Fitting an antibody to a charged helical face

The site on this DUF1330 domain-containing protein from Rhodobacterales posed a problem of mixed chemistry: a helix crowded with carboxylates, interrupted by basic side chains and offering little nonpolar surface. A binder had to repay the cost of stripping water from those charges. Every structure and binding effect here was computed, not measured.

Target: MSYTRMNYIEYASEEIADELEKAYTVNGPRNFPDALCLVFLRTGPTTASLTSVYPSKESYERATEQRKKSMKNHEGKIVSVRAEEGIASTFVIKQE

Starting antibody Fv: VH: EVQLQQSGAELVKAGASVKLSCPASGLTFSSHYSHWVKQRPEQGLEWIGRINLNYGSSKFDPKFQGKATITADTSSNTAYLQLSSLTSEDTAVYYCARELNAGFAYWGQGTTLTVSS VL: DIQMTQSSSSFSVSLGDRVTITCKATEDVEFLLAWYQQKPGSAPRLLISGADNLATGVPSRFSGSGSGKDYTLSITSLQTEDVATYYCQQDRKYPDTFGGGTKLEIK

In silico complex, binder last:
Amino acid sequence: MSYTRMNYIEYASEEIADELEKAYTVNGPRNFPDALCLVFLRTGPTTASLTSVYPSKESYERATEQRKKSMKNHEGKIVSVRAEEGIASTFVIKQE
Amino acid sequence: EVQLQQSGAELVKAGASVKLSCPASGLTFSSHYSHWVKQRPEQGLEWIGRINLNYGSSKFDPKFQGKATITADTSSNTAYLQLSSLTSEDTAVYYCARELNAGFAYWGQGTTLTVSS
Amino acid sequence: DIQMTQSSSSFSVSLGDRVTITCKATEDVEFLLAWYQQKPGSAPRLLISGADNLATGVPSRFSGSGSGKDYTLSITSLQTEDVATYYCQQDRKYPDTFGGGTKLEIK
Repeated sequence: MSYTRMNYIEYASEEIADELEKAYTVNGPRNFPDALCLVFLRTGPTTASLTSVYPSKESYERATEQRKKSMKNHEGKIVSVRAEEGIASTFVIKQE
Repeated sequence: EVQLQQSGAELVKAGASVKLSCPASGLTFSSHYSHWVKQRPEQGLEWIGRINLNYGSSKFDPKFQGKATITADTSSNTAYLQLSSLTSEDTAVYYCARELNAGFAYWGQGTTLTVSS
Repeated sequence: DIQMTQSSSSFSVSLGDRVTITCKATEDVEFLLAWYQQKPGSAPRLLISGADNLATGVPSRFSGSGSGKDYTLSITSLQTEDVATYYCQQDRKYPDTFGGGTKLEIK
């Protein structure tokens, strides 16, 4: 069963949001290799939503230490994070 | 197909201002960043700044603070670069570029600016 | 600001050669590095983003590698159309900065 995490992030400044958006584009896939899907959505000048989907809760849980490391590395740059997680009731990727 | 069709060459006197345009087609005015890059004759590439097309905010290399202004018009899908108080150091080719996936994926053909004394 | 250095300003190369171009940053750019090709009279063309991601339409003889402060663009089996100037660029921190360029010339 696919397992999903959704983060709602507020950054300390627009410049920080820009920098961390670019960093996630390049390094999100490197840092979370077990994810099936990674989505970064900029929702405002200082806000974003990050969605990740994993093939199982177990694979999601194996990424816990990397998630903690990423949050610690961004201390002072992120004002707040709200997270939701659970089994994805619908997850479909169509080719092309 | 994506095209960035920059405005034509400019010959402008020192001390004046100029506004260069970069209309785009084949792209939606979305979360892309629009960048401007300067290249003096026989020189390398120099980043001027960028505008976030969704929010209208801009960021500049400190060297261009006060020299450059970057704006955009969503209705015409056009980014603009305004340069003020022109000197001979501003004589260059100016490129616009659109960023996608952490790279400047689309470039205009360049606008040549010549500043005369 | 992060400075980008390309140690060679030009190379004299032969068709079919394997060519490597290096780029060194003053700070860790964490793979936020791109490579561009520019031919005389033309705009730059994106070759590589994210240190090693080949851009759409770019021949597979181009590849990127590196980490930290040190990055490399490789061209295998050099072709005549590869005669150009090559620039690296970091976008880890504002201001974005380019390397000074490396020009390839065929003898």

Numbering is sequential along each chain. Antibody residues carry a chain label; all others are the target's. Initially, heavy-chain CDR-H1 and CDR-H2 faced Glu14, Glu15 and Asp18, while the light chain reached along the helix to Arg30. Each round modified the template, the best design so far.

Round 1 made light-chain F31Q and L32W in CDR-L1. According to the prediction, the pair made the binder far worse at holding the target. Light-chain Phe31 had rested against Arg30, and light-chain Leu32 against Lys22, Ala23 and Val26. The variant could not be placed reliably; perhaps the indole was too bulky.

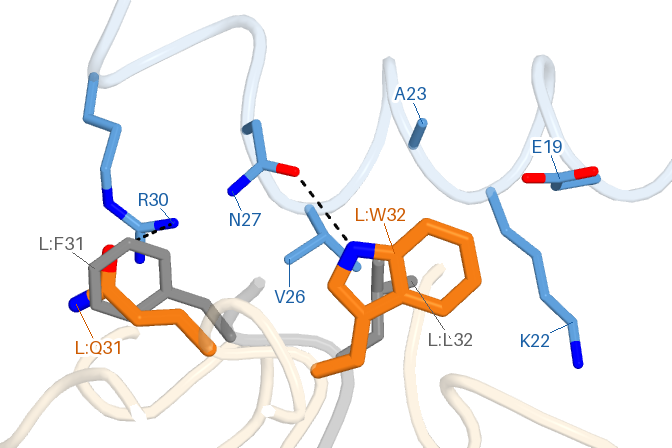
Light-chain F31Q and L32W near Lys22, Val26 and Arg30, with old side chains gray, new ones orange and target residues blue. Dashes in these pictures mark polar contacts in a single prediction; the discussion ignores those that don't recur across predictions.

Round 2 tried light-chain F31Y and L32D. I'd call this a predicted loser for binding. The tyrosine still lay against Arg30, but the aspartate touched only Val26, where a carboxylate was probably costly to desolvate. Light-chain Tyr94 also lost Asp18.

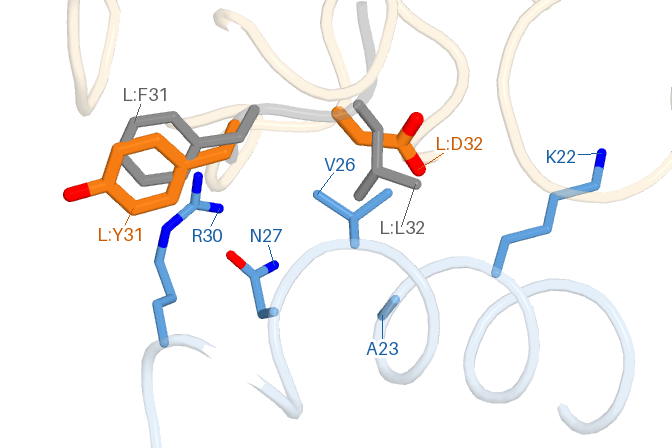
Light-chain F31Y and L32D near Ala23, Val26 and Arg30.

Round 3 paired heavy-chain A102L with light-chain D91S, one in each CDR3. Per the model, affinity probably fell sharply. The leucine leaned on Thr25 and Val26, which alanine had only grazed, while the serine nearly let go of Lys22 and light-chain Asp96 paired with it. These contacts did not explain so large a loss.

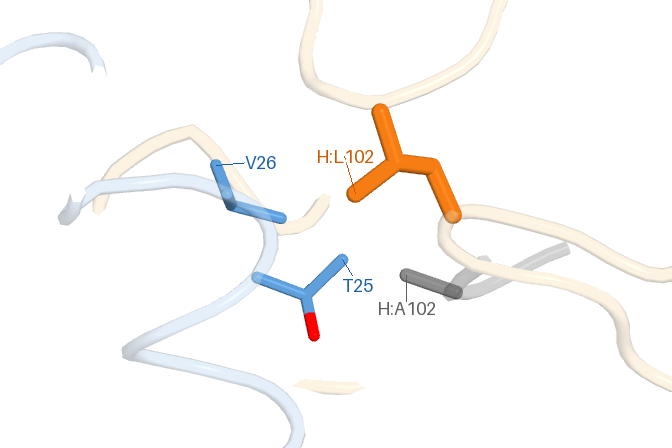
Heavy-chain A102L beside Thr25 and Val26.

Round 4 combined heavy-chain Y55F with light-chain F31N and D91N. The prediction had the binder holding the target better, and this became the template. The phenylalanine gave up a hydrogen bond to the Gly44 backbone but lay across Arg42 as well as Gly44 and Pro45. Light-chain Asn31 kept Arg30 and added a hydrogen bond to Asn27. Light-chain Asn91 loosened on Lys22, and light-chain Asp96 again paired with that lysine. Credit could not be divided.

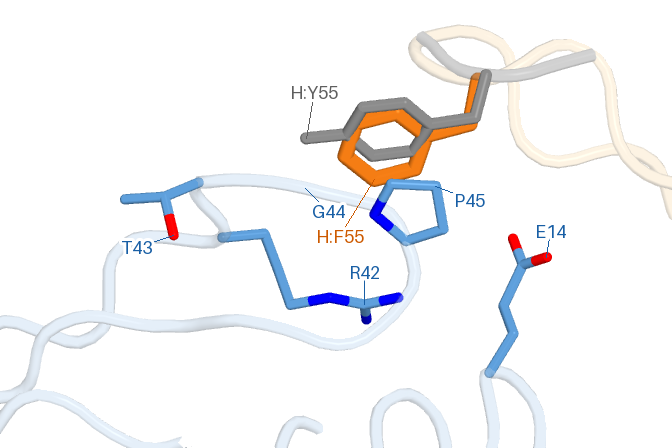
Heavy-chain Y55F beside Arg42, Gly44 and Pro45.

Round 5 made heavy-chain Y33P and A102L. I'd call it a heavy loser for predicted binding. Heavy-chain Tyr33 had hydrogen-bonded to Asp18, Glu21 and Arg42, which proline cannot do, and no dependable binding mode emerged. The leucine, replacing an alanine that skimmed Val26, had now featured in both this large loss and round 3.

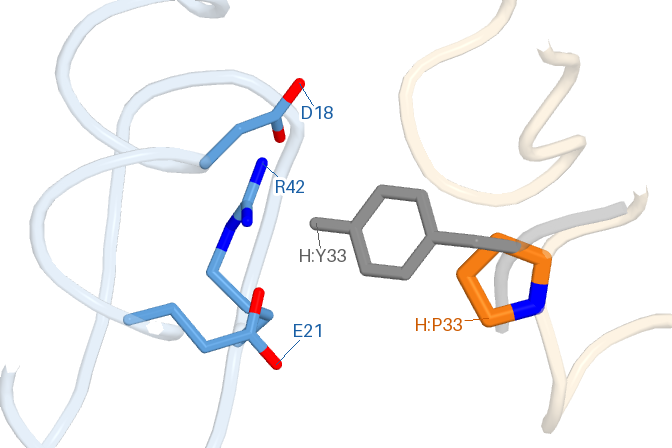
Heavy-chain Y33P, laid onto the earlier design's pose, near Asp18, Glu21 and Arg42.

Round 6 brought heavy-chain Y33W, R50K and S57L. Per the model, these probably lowered affinity greatly. Tryptophan covered Asp18, Glu21 and Lys22 without tyrosine's hydrogen bonds, and leucine traded serine's hydrogen bond to Glu14 for packing there and on Pro45. Lysine kept the Asp18 salt bridge. I suspect charges were buried without enough partners.

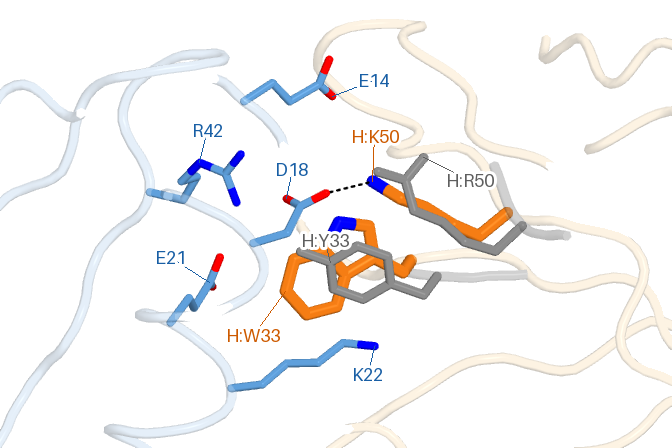
Heavy-chain Y33W and R50K near Glu14, Asp18 and Glu21.

Round 7 made light-chain N31M and G50N. According to the prediction, they weakened the binder's hold. Both new side chains settled on Val26, and the asparagine hydrogen-bonded to Thr25. That apparently did not repay the lost hydrogen bonds from CDR-L1 to Asn27 and from the light-chain Gly50 backbone to Arg30.

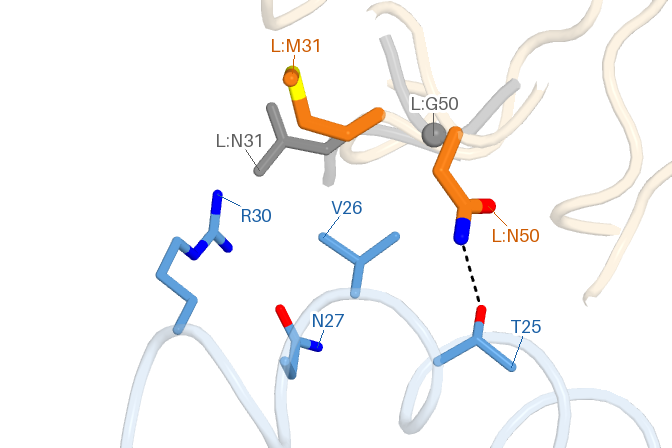
Light-chain N31M and G50N near Val26, Asn27 and Arg30.

Round 8 paired heavy-chain Y33W with light-chain G50K. I'd call this a clear loser, with predicted binding far worse. Tryptophan again lacked tyrosine's hydrogen bonds, and the lysine lay on Thr25 and Val26 without glycine's bond to Arg30. The antibody shifted and lost its bonds to Asn27; either substitution could have displaced it.

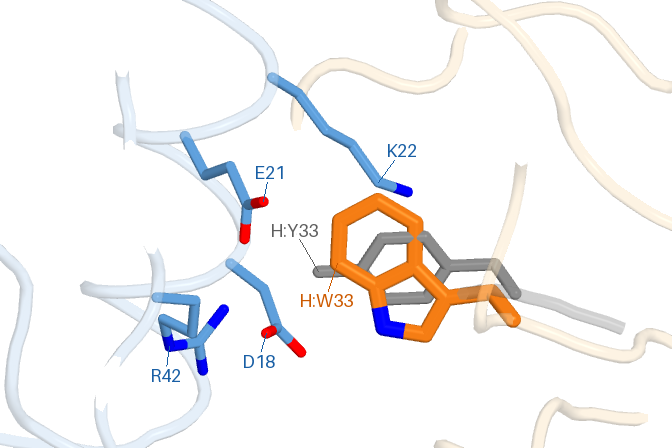
Heavy-chain Y33W near Asp18, Glu21 and Arg42.

Round 9 tried heavy-chain Y33R and S57T. Per the model, they probably boosted affinity, and both entered the template. Arginine replaced tyrosine's hydrogen bonds with salt bridges to Asp18 and Glu21, although it sat near the like-charged Arg42. Threonine kept the hydrogen bond to Glu14 and added packing. Both plausibly suited the acidic surface by preserving hydrogen-bond donors.

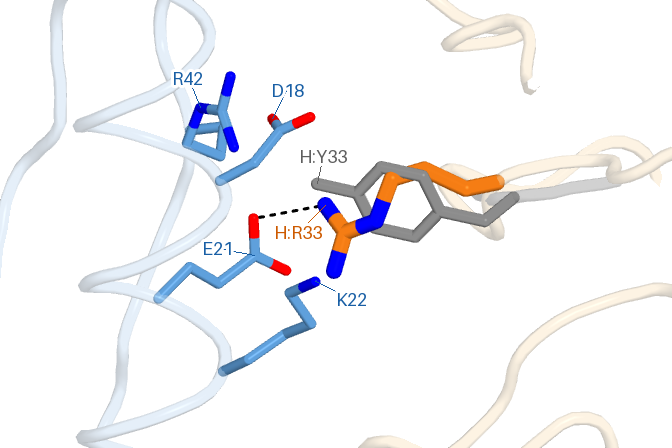
Heavy-chain Y33R near Asp18, Glu21 and Arg42.

Round 10 made heavy-chain R33H and E99N. The prediction left the binder worse at holding the target. Histidine, shorter and mostly neutral, lost both salt bridges and scarcely reached Asp18. The glutamate had only brushed Lys22 and the asparagine made no lasting contact, so histidine seemed the likelier cause.

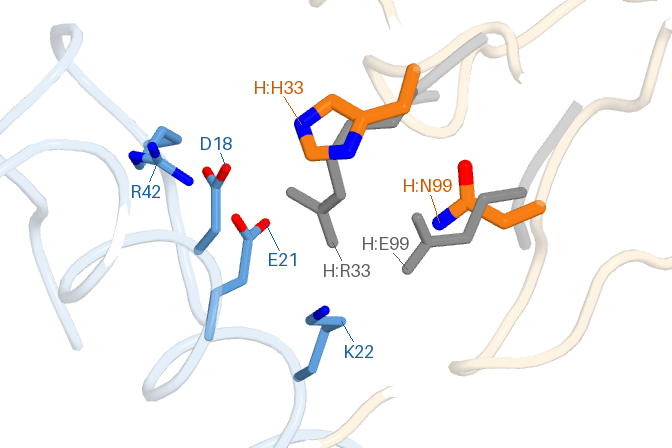
Heavy-chain R33H and E99N near Asp18, Glu21 and Lys22.

Round 11 tested light-chain G50A and R92H. I'd call it a loser for modelled binding. Alanine kept the backbone bond to Arg30 and touched Val26, while histidine met Glu19 and removed a positive charge near Lys77. Those changes looked benign, but contacts slipped elsewhere, including light-chain Asn31 against Arg30. The cause remained uncertain.

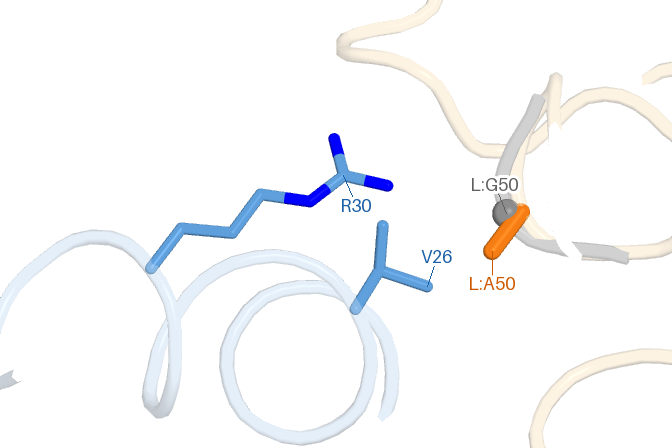
Light-chain G50A beside Val26 and Arg30.

Round 12 made light-chain L32V and R92L. Per the model, affinity probably rose, and the template took both. Valine kept Lys22 and Val26 but relinquished Ala23. The new leucine packed against Ala23 and Glu19, replacing an arginine that had sat near Lys77. Sharing the nonpolar patch this way may have helped, though new like-charge approaches appeared elsewhere.

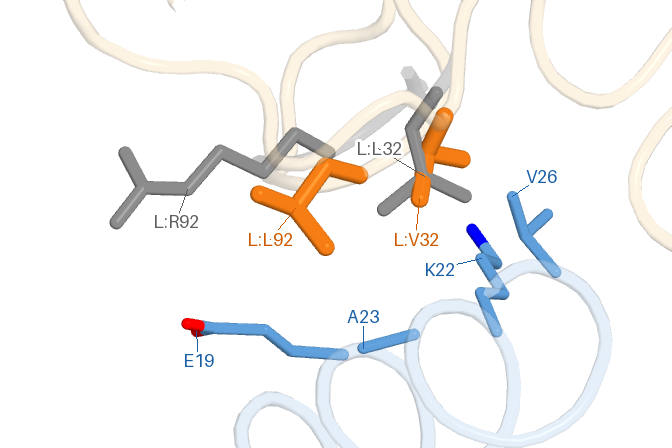
Light-chain L32V and R92L near Glu19, Ala23 and Val26.

Round 13 combined heavy-chain R33Y and R50K with light-chain Y94H. According to the prediction, the binder's hold worsened. Tyrosine exchanged salt bridges for hydrogen bonds to Asp18, Glu21 and Arg42. Lysine reached only Asp18, whereas arginine's broader guanidinium had also engaged Glu14. Histidine retained packing but lost the hydrogen bond to Asp18.

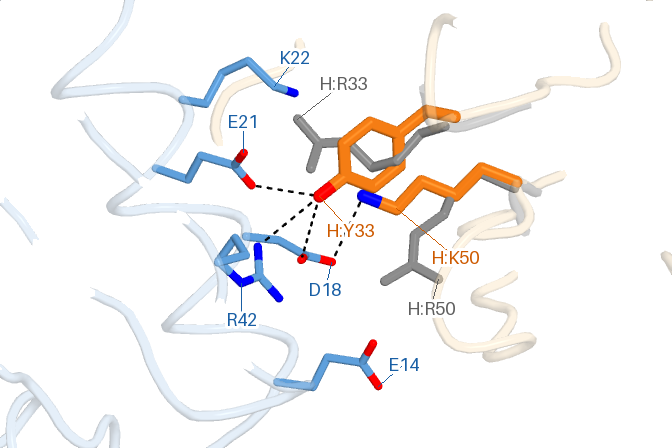
Heavy-chain R33Y and R50K near Glu14, Asp18 and Glu21.

Round 14 introduced heavy-chain K59W with light-chain L92F and Y94F. I'd call them neutral for predicted binding, and the template stood. Tryptophan swapped the Glu15 salt bridge for packing on Glu14 and Glu15. Light-chain Phe92 kept only Glu19, and light-chain Phe94 kept Glu15 but lost Asp18. New contacts, including a hydrogen bond from light-chain Glu30 to His74, may have compensated.

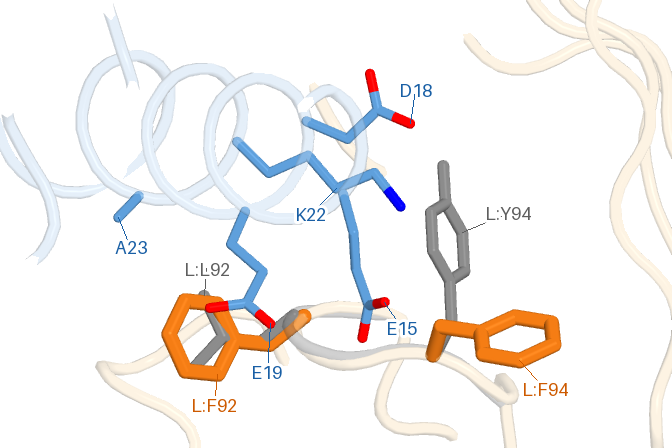
Light-chain L92F and Y94F near Glu15, Asp18 and Glu19.

Round 15 paired heavy-chain R33Y with light-chain N53Y. Per the model, affinity probably stayed about the same, so neither was kept. Light-chain position 53 made no sustained contact either way. Heavy-chain Tyr33 restored its hydrogen bonds, and heavy-chain Glu99 paired with Lys22. Tyrosine thus seemed roughly as good as arginine, pointing to the other substitutions for the loss in round 13.

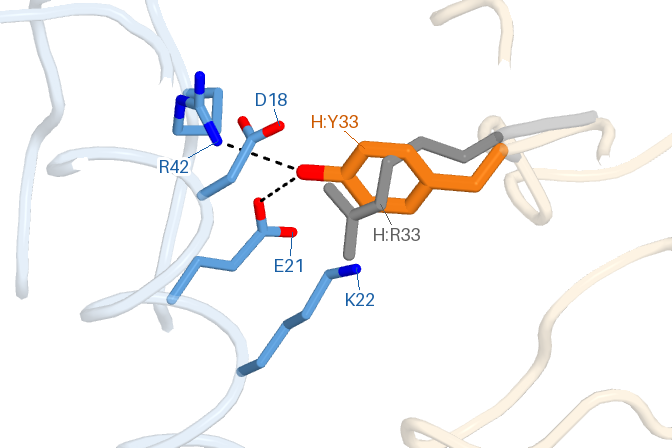
Heavy-chain R33Y near Asp18, Glu21 and Arg42.

Round 16 made heavy-chain E99T and N101E in CDR-H3. The prediction had the binder holding no better or worse, leaving the template unchanged. The threonine gave up a faint contact with Lys22, which paired with light-chain Asp96, and the glutamate skimmed Thr25 as asparagine had. Both positions seemed peripheral.

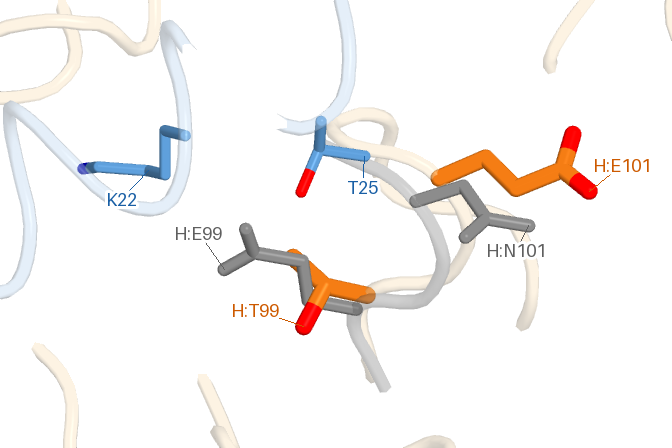
Heavy-chain E99T and N101E near Lys22 and Thr25.

The best design came from round 12, with a confidently modelled interface and predicted binding far better than the start. It carried heavy-chain Y33R, Y55F and S57T, and light-chain F31N, L32V, D91N and R92L.

Final antibody: VH: EVQLQQSGAELVKAGASVKLSCPASGLTFSSHRSHWVKQRPEQGLEWIGRINLNFGTSKFDPKFQGKATITADTSSNTAYLQLSSLTSEDTAVYYCARELNAGFAYWGQGTTLTVSS VL: DIQMTQSSSSFSVSLGDRVTITCKATEDVENVLAWYQQKPGSAPRLLISGADNLATGVPSRFSGSGSGKDYTLSITSLQTEDVATYYCQQNLKYPDTFGGGTKLEIK

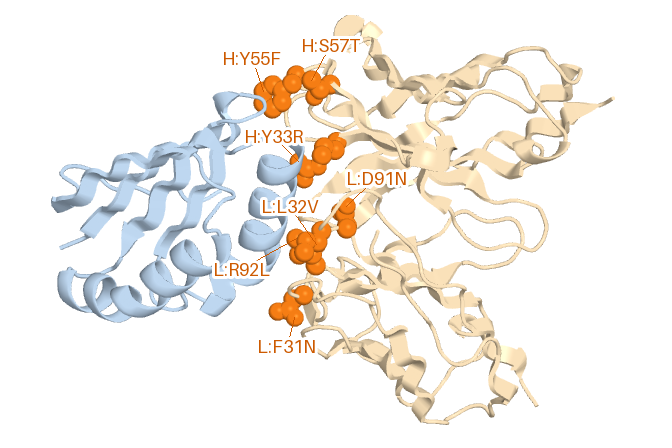
The final complex, target pale blue and binder pale orange, with side chains that differ from the start as orange spheres.

The predictions favored long hydrogen-bond donors against the acidic cluster: arginine or tyrosine at heavy-chain 33 for Asp18 and Glu21, and arginine at heavy-chain 50 for Glu14 and Asp18. Threonine at heavy-chain 57 suited Glu14, and phenylalanine at heavy-chain 55 suited the surface around Pro45. Further along the helix, they favored modest aliphatic side chains at light-chain 32 and 92 over Val26 and Ala23, asparagines at light-chain 31 and 91 for Asn27 and Lys22, and glycine at light-chain 50, with light-chain Asp52 retained opposite Arg30.

They disfavored designs with proline, tryptophan or histidine at heavy-chain 33, lysine at heavy-chain 50, leucine at heavy-chain 102, tryptophan or aspartate at light-chain 32, or any tested replacement of light-chain Gly50. Since substitutions always came in groups, each preference remains an inference.